The starting design is an antibody Fv that the model cannot seat with any confidence on its target, a rosid Replication protein A OB domain-containing protein. All structures and changes in binding described here are computed, not measured.

The target sequence is MDTSSPAVFVNAELLRMHVGRKVRAVVQVIQSDGEISTGKSTDEHQLSVRGLPHVSLMSYVEVIGIAESDQSIRAEIWTNFGNTFGMSY

The starting design is VH: QVQLVQSGAEVKKPGASVKLSCKASGFTFTDYDISWVRQAPGQGLEWMGEINPEYGVTNYAQKFQGRVTITADTSTSTAYMELSSLRSEDTAVYYCAREQDIIFDAPGRQSYVYFDSWGQGTLVTVSS VL: DIQMTQSPSSLSASVGDKVTITCHASQGISNELAWYQQKPGKAPKPLIYAASILQSGVPSRFSGGGSGADYTLTISSLQPEDFATYYCQQSRSWPLTFGQGTKVEIK

Predicted starting complex, target first:
Amino acid sequence: MDTSSPAVFVNAELLRMHVGRKVRAVVQVIQSDGEISTGKSTDEHQLSVRGLPHVSLMSYVEVIGIAESDQSIRAEIWTNFGNTFGMSY
Amino acid sequence: QVQLVQSGAEVKKPGASVKLSCKASGFTFTDYDISWVRQAPGQGLEWMGEINPEYGVTNYAQKFQGRVTITADTSTSTAYMELSSLRSEDTAVYYCAREQDIIFDAPGRQSYVYFDSWGQGTLVTVSS
Amino acid sequence: DIQMTQSPSSLSASVGDKVTITCHASQGISNELAWYQQKPGKAPKPLIYAASILQSGVPSRFSGGGSGADYTLTISSLQPEDFATYYCQQSRSWPLTFGQGTKVEIK
Repeated sequence: MDTSSPAVFVNAELLRMHVGRKVRAVVQVIQSDGEISTGKSTDEHQLSVRGLPHVSLMSYVEVIGIAESDQSIRAEIWTNFGNTFGMSY
Repeated sequence: QVQLVQSGAEVKKPGASVKLSCKASGFTFTDYDISWVRQAPGQGLEWMGEINPEYGVTNYAQKFQGRVTITADTSTSTAYMELSSLRSEDTAVYYCAREQDIIFDAPGRQSYVYFDSWGQGTLVTVSS
Repeated sequence: DIQMTQSPSSLSASVGDKVTITCHASQGISNELAWYQQKPGKAPKPLIYAASILQSGVPSRFSGGGSGADYTLTISSLQPEDFATYYCQQSRSWPLTFGQGTKVEIK
């Protein structure tokens, strides 16, 4: 099989099982220093995202990237959904 | 009519603290992040930090980390900024501003944040 | 931090002149750029967001352009009310940062 691994959907608890692999996570952004953002995962635990752009605080962002550690993702692709009520087009 | 009305000018001694207020009207206060931006006399604009009023979540510029506290009171639609350990270099006009976040329905759903409404500014003078 | 550098720092111009102000970011910012006008003693006023979109109520003589790391504000025919200081601001990354300003003065 020559297909690359698809992004595996993870939460903060599952991230440790996918280090070095392409993952997909939804995070609510709660803080950033410009290089590393802290997000609340779907399981209510925190994880770090490197390379995420500025978004309004508490926005929901889907991140696709490489799990760098058991608590961090290096973002390659992201989609900003705003808050729950602001997801209409 | 979106408005941000700030508290009046302050004169402080070095080492003191100052707490400024920013009362919002004409919009749903909890729907927008509020930033604080300062401008020293004859100088440019410097972003200090922001708050999400609904959750009380803050993010501060590293320069002000440890000296600035931004809060919000949703019952009065008022944001506050407190700056401690004041120095003469903190003499500036302090603005509150509403963050507008425009998310285009396009690939990546790119977000554009800017300040669409500003308070009138509050002069804080720090002198011995 | 993303550093924003404006050019020129100041300029003198006459009513009717075309004025161009540039803003350089220390990295690409994907059009996450706004322009503000500030008159003495007043708060900044938004002119342009998303690099090129005029804020409601801003005269059409103002326009924004550029991409990547390099952006421009153009005033096609300067009016007396346009003598002010202009700032760019990026929102690509925390912290939000401003250019140092460009003062437009009457010649």

Numbering runs sequentially along each chain. Binder residues are marked heavy or light, and each trial is compared with the reference, the best design so far.

Does light W94F+P95S give this binder better predicted affinity than the start has? Yes, and it becomes the reference. The Fv now settles into place. In CDR-L3, light Phe94 lies against target Val29, Ser32, Pro53, His54 and Val55, its backbone hydrogen-bonding to His54, while light Ser95 grazes target Gly34. A smaller ring may fit better, or losing proline may free the loop; the pair cannot tell us which.

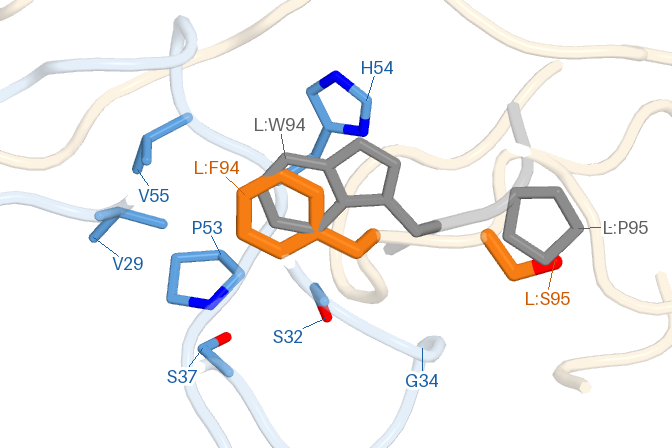
Light W94F+P95S near target Val29, Ser32, Gly34, Pro53, His54 and Val55, with old side chains gray, new ones orange and target residues blue. The close-ups each come from a single predicted structure, whose polar contacts are dashed; some don't hold up in repeat predictions, and the text doesn't count them.

If the reference acquired heavy Y55F, which way would predicted binding move? Probably nowhere, so the reference stays. Either ring at this CDR-H2 position rests on target Met58, which suggests that the hydroxyl adds little.

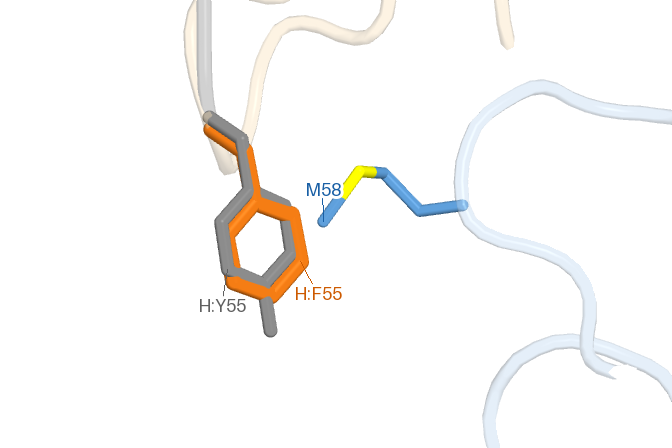
Heavy Y55F beside target Met58.

True or false: heavy I103T changes predicted binding very little. True, and the edit is left behind. Heavy Ile103 in CDR-H3 leans on target Asn80, which the smaller threonine only brushes. Heavy Arg109 also loses a hydrogen bond to the Asn80 backbone, but the interface seems to absorb both losses.

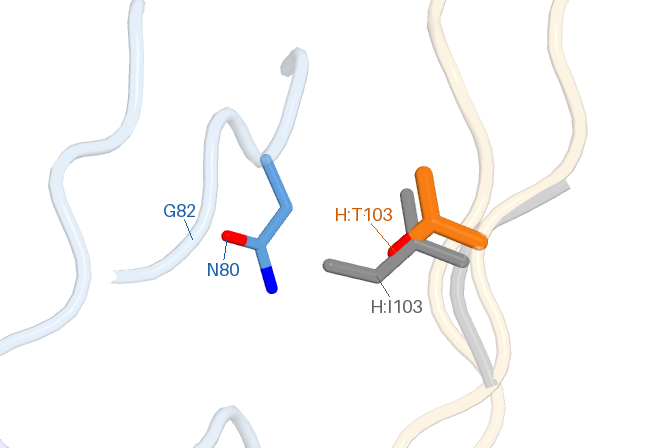
Heavy I103T near target Asn80 and Gly82.

Does heavy E99S+I103Y make this a weaker binder in the model? Yes, far weaker, and the Fv no longer has a reliable placement. In CDR-H3, heavy Glu99 was hydrogen-bonded to target His54, which serine may be too short to reach. Tyrosine could also crowd target Asn80 where heavy Ile103 fitted. Either edit might be responsible.

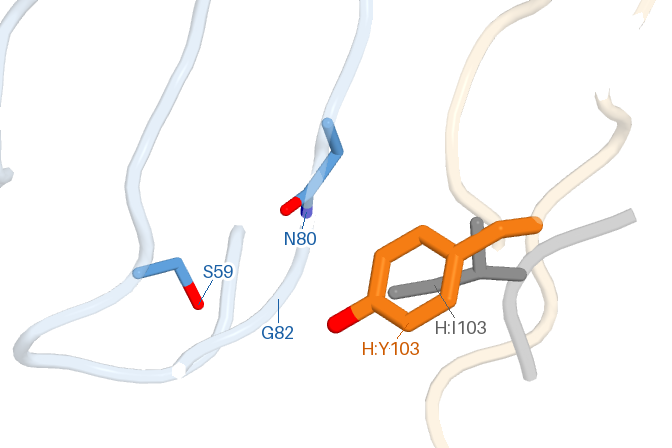
Heavy I103Y near target Ser59, Asn80 and Gly82.

How does predicted binding shift, if at all, with heavy D33S? It shifts sharply downward, and the pose becomes uncertain. Heavy Asp33 in CDR-H1 sat against target Ser56 and Leu57 and hydrogen-bonded to the Leu57 backbone. Since this edit comes alone, the position clearly matters to the model, probably because serine lacks the reach and charge of a carboxylate.

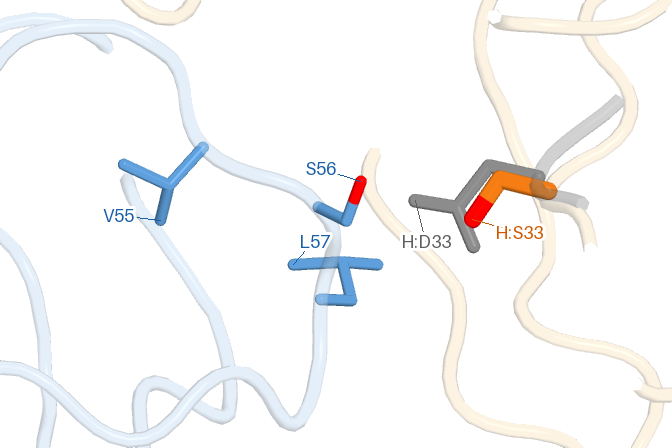
Heavy D33S near target Val55, Ser56 and Leu57.

Assuming heavy V57I + light R92Y were built, would it be expected to beat the reference? Probably not; it falls far short, with no dependable pose. Heavy Val57 in CDR-H2 nestled against target Ile30 and Met58. Light Arg92 in CDR-L3 lay along target Trp78 and hydrogen-bonded to the Gly51 backbone. Isoleucine may overfill the first site, or the rigid tyrosine may fail to replace arginine's long, flexible reach.

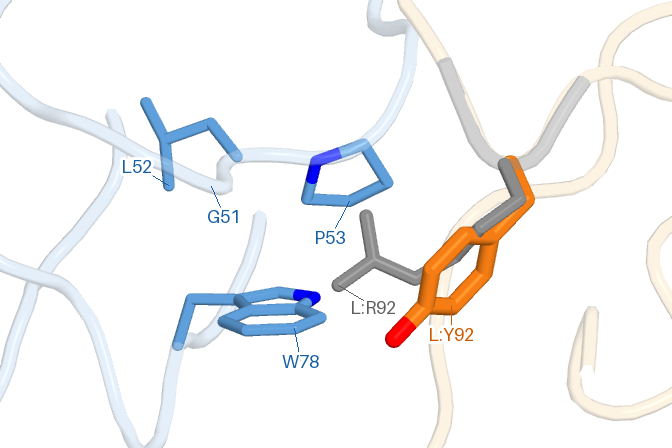
Light R92Y near target Gly51, Leu52, Pro53 and Trp78.

Does heavy G108Q + light F94H give better predicted affinity than the reference has? No, poorer. Heavy position 108 in CDR-H3 only skims the region around target Trp78 with either residue. Light His94 keeps the backbone bond to target His54 but trades Val29, Pro53 and Val55 for Asp33 and Gly34. It bonds to the Gly34 backbone, while light Ser93 stops doing so. Giving up nonpolar contact is a plausible cost, though neither edit is isolated.

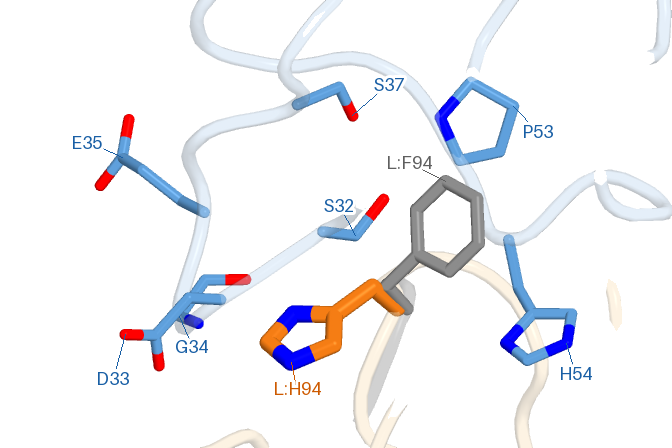
Light F94H near target Ser32, Asp33, Gly34, Pro53 and His54.

Were the reference to gain heavy V113Y + light F94W, where would predicted binding go? Downward, most likely. In CDR-H3, heavy Tyr113 keeps valine's contact with target His54, hydrogen-bonds to it and reaches Val55. Light Trp94 adds hydrogen bonds to target Ser32, Ser37 and the Pro53 backbone. Yet heavy Asn52 and Val57 lose target Met58, and heavy Asn59 loses Leu57. The larger rings may displace CDR-H2, so new bonds need not mean a better fit.

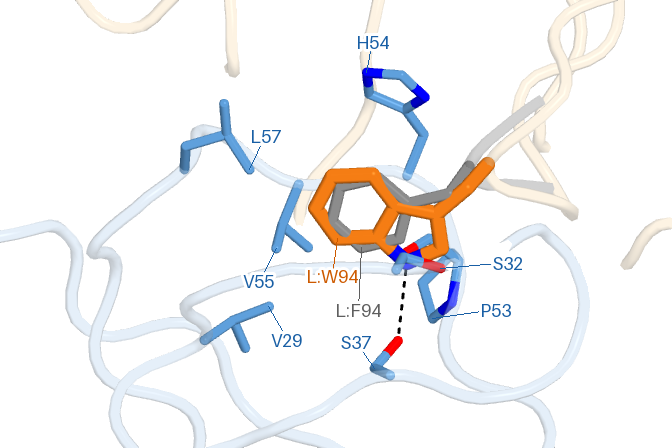
Light F94W near target Val29, Ser32, Ser37, Pro53, His54, Val55 and Leu57.

True or false: light E32R makes little difference to predicted binding. False; it improves, and this becomes the reference. Light Glu32 in CDR-L1 hardly reached target Pro53, whereas arginine lies against it, probably helped by its longer side chain. Heavy Val57 also gains target Leu57. These gains apparently outweigh losses elsewhere, including light Phe94's contact with Pro53 and light Ser93's bond to target Gly34.

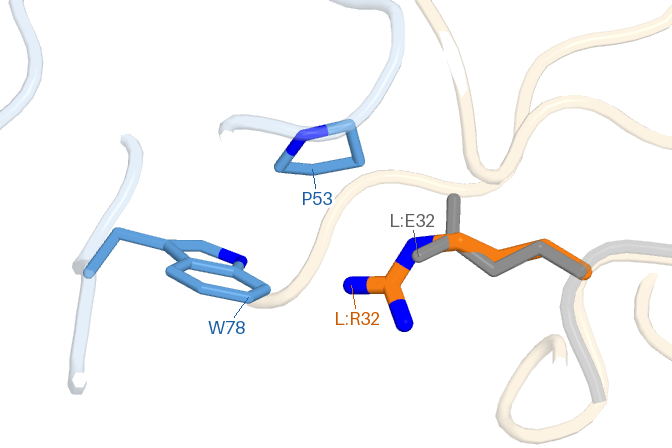
Light E32R near target Pro53 and Trp78.

Is the binder predicted to be weaker with heavy E50F? Yes, weaker. Heavy Glu50 in CDR-H2 hydrogen-bonds to target His54 and touches Leu57. Phenylalanine touches both but cannot make the bond, and heavy Trp47 in the framework loses its contact with His54. The histidine seems to need a polar partner here.

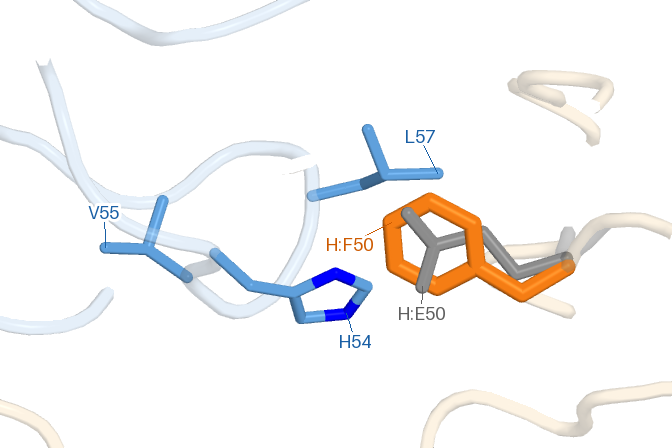
Heavy E50F near target His54, Val55 and Leu57.

What shift in binding, if any, is predicted for heavy Y55F+N59A? An upward one, and both edits enter the reference. Heavy Phe55 rests on target Met58 as tyrosine did. Also in CDR-H2, heavy Ala59 gives up asparagine's hydrogen bond to the target Ser32 backbone but fits against both Ser32 and Leu57, and heavy Glu99 gains a bond to target Ser56. A small methyl group may allow closer seating. Y55F was neutral alone on an earlier reference, which points toward N59A without proving it.

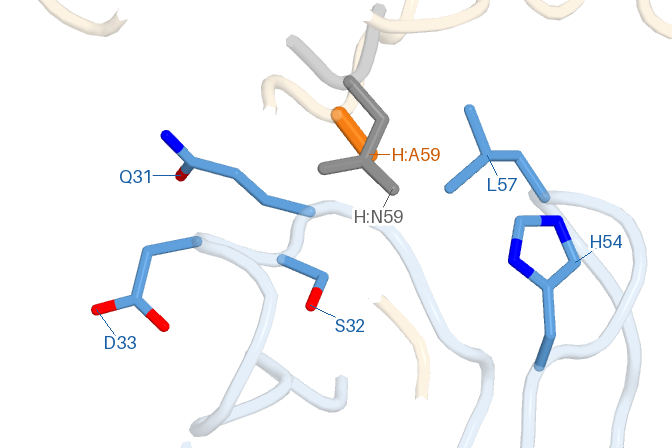
Heavy N59A near target Gln31, Ser32, Asp33, His54 and Leu57.

If heavy G108H + light S93A were built, should we expect it to beat the reference? Probably not; they come out even, and the reference stays. Heavy His108 grazes target Trp78 and Thr79 just as glycine did. Light Ala93 in CDR-L3 loses a faint touch on target Gly34 and still skims Leu52, Pro53 and His54. Both positions appear peripheral.

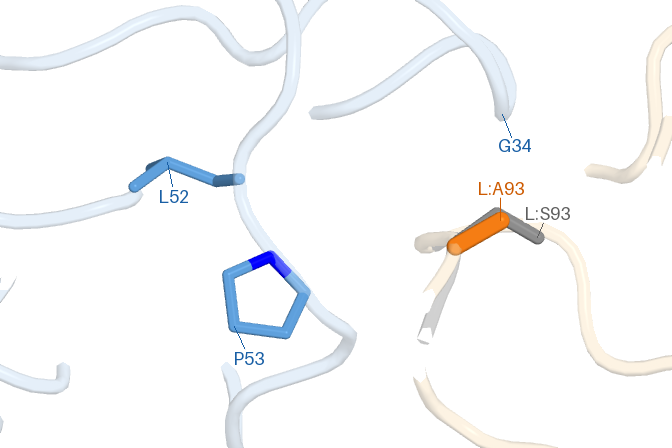
Light S93A near target Gly34, Leu52 and Pro53.

Does heavy F104S + light S93A raise predicted affinity above that of the reference? No, it is about equal, and neither edit is kept. Heavy position 104 in CDR-H3 has no lasting target contact with either residue, so removing its ring presumably costs the interface little. Light Ala93 again makes only glancing contacts.

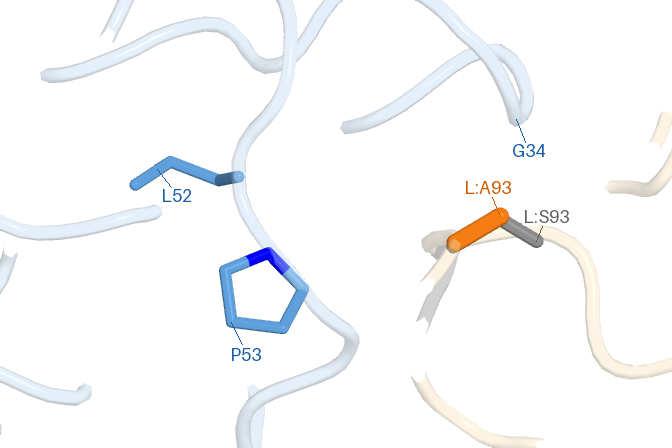
Light S93A beside target Gly34, Leu52 and Pro53.

Suppose the reference took on heavy N52K+R109K: which way would predicted binding move? It stays about flat, so the reference holds. In CDR-H2, heavy Lys52 swaps asparagine's bond to the target Leu57 backbone for one to Ser56, which heavy Glu99 and Asp101 stop bonding to. In CDR-H3, heavy Lys109 loses arginine's side-chain bond to the target Asn80 backbone, but keeps the backbone pairing and lies along Thr79, Asn80 and Phe81. The exchanges seem to balance.

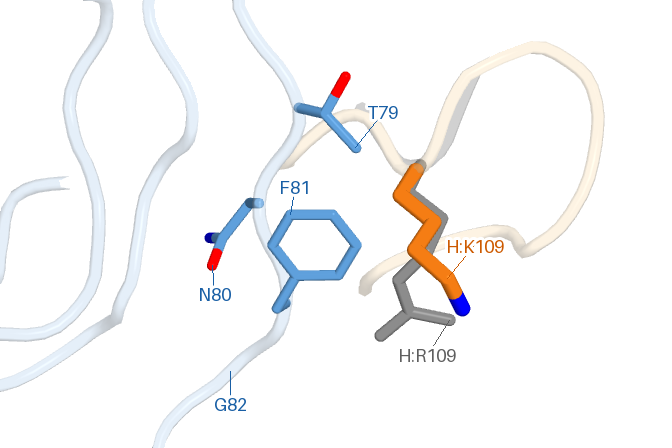
Heavy R109K near target Thr79, Asn80, Phe81 and Gly82.

True or false: predicted binding is much the same with heavy R109L+S111G. False; it deteriorates greatly. Heavy Leu109 loses arginine's steady hold on target Thr79 and Asn80, and heavy Gly111 lacks serine's hydrogen bond to Asn80. Between them, heavy Gln110 loses its bonds to target Trp78, and light Arg32 also slips off target Pro53. Removing polar groups and adding a flexible glycine may unsettle CDR-H3, though the blame cannot be divided.

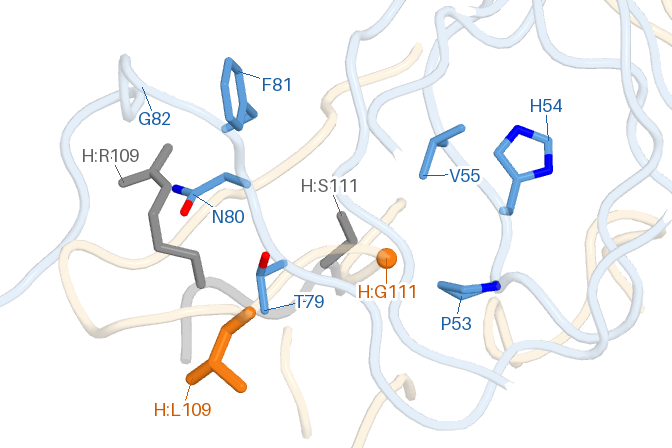
Heavy R109L+S111G near target Pro53, His54, Thr79, Asn80 and Phe81.

Does heavy A106S + light S93A weaken predicted binding? No, it is essentially unchanged, and the reference stays. Heavy position 106 in CDR-H3 has no steady contact before or after, so its new hydroxyl finds no regular target partner. Light Ala93 still only brushes target Leu52, Pro53 and His54.

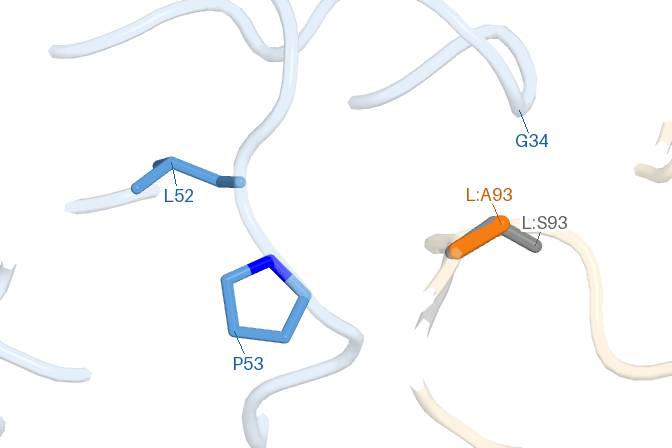
Light S93A alongside target Gly34, Leu52 and Pro53.

Can you tell how predicted binding shifts, if at all, with heavy G108H alone? It doesn't shift appreciably, and the edit is not kept. Histidine, like glycine, merely skims target Trp78 and Thr79, which suggests room for a ring but little for it to grip.

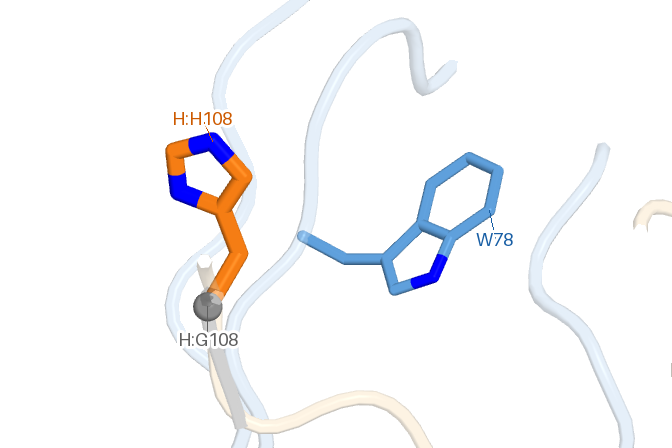
Heavy G108H beside target Trp78.

The best design overall carries light E32R+W94F+P95S and heavy Y55F+N59A. It has a confidently modelled interface and is predicted to bind far better than the start.

Its sequence is VH: QVQLVQSGAEVKKPGASVKLSCKASGFTFTDYDISWVRQAPGQGLEWMGEINPEFGVTAYAQKFQGRVTITADTSTSTAYMELSSLRSEDTAVYYCAREQDIIFDAPGRQSYVYFDSWGQGTLVTVSS VL: DIQMTQSPSSLSASVGDKVTITCHASQGISNRLAWYQQKPGKAPKPLIYAASILQSGVPSRFSGGGSGADYTLTISSLQPEDFATYYCQQSRSFSLTFGQGTKVEIK

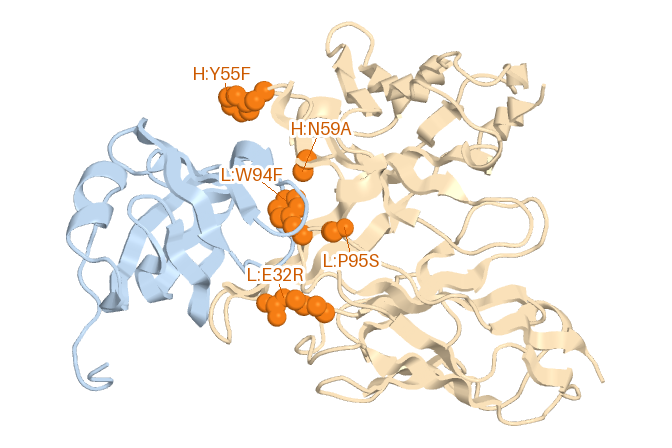
The final complex, with the target pale blue, the binder pale orange and side chains that differ from the start as orange spheres.

The predictions favor a binder that surrounds the target loop from Pro53 to Leu57. Target His54 is central, with hydrogen bonds from heavy Glu50 and Glu99 and the light Ser91 and Phe94 backbones, and nonpolar cover from heavy Trp47 and Val113 and light Leu96. Target Ser56 and the Leu57 backbone take polar partners, notably heavy Asp33 and Asp101. Around this core, the favored choices are a medium nonpolar ring at light 94, a long arginine at light 32 against target Pro53, a small residue at heavy 59 and an aromatic ring at heavy 55 against target Met58.

A second patch, target Trp78 to Asn80, is held by light Arg92 and heavy 109 to 111, where the predictions favor polar side chains, with arginine or lysine at 109. Heavy 104, 106 and 108 and light 93 appear tolerant but offer little gain. The models argue against replacing heavy Asp33 with serine or heavy Glu50 with phenylalanine. Less certainly, since those edits came in pairs, they also discourage shortening heavy Glu99, stripping polar groups from CDR-H3 at Asn80 and crowding the core with larger side chains.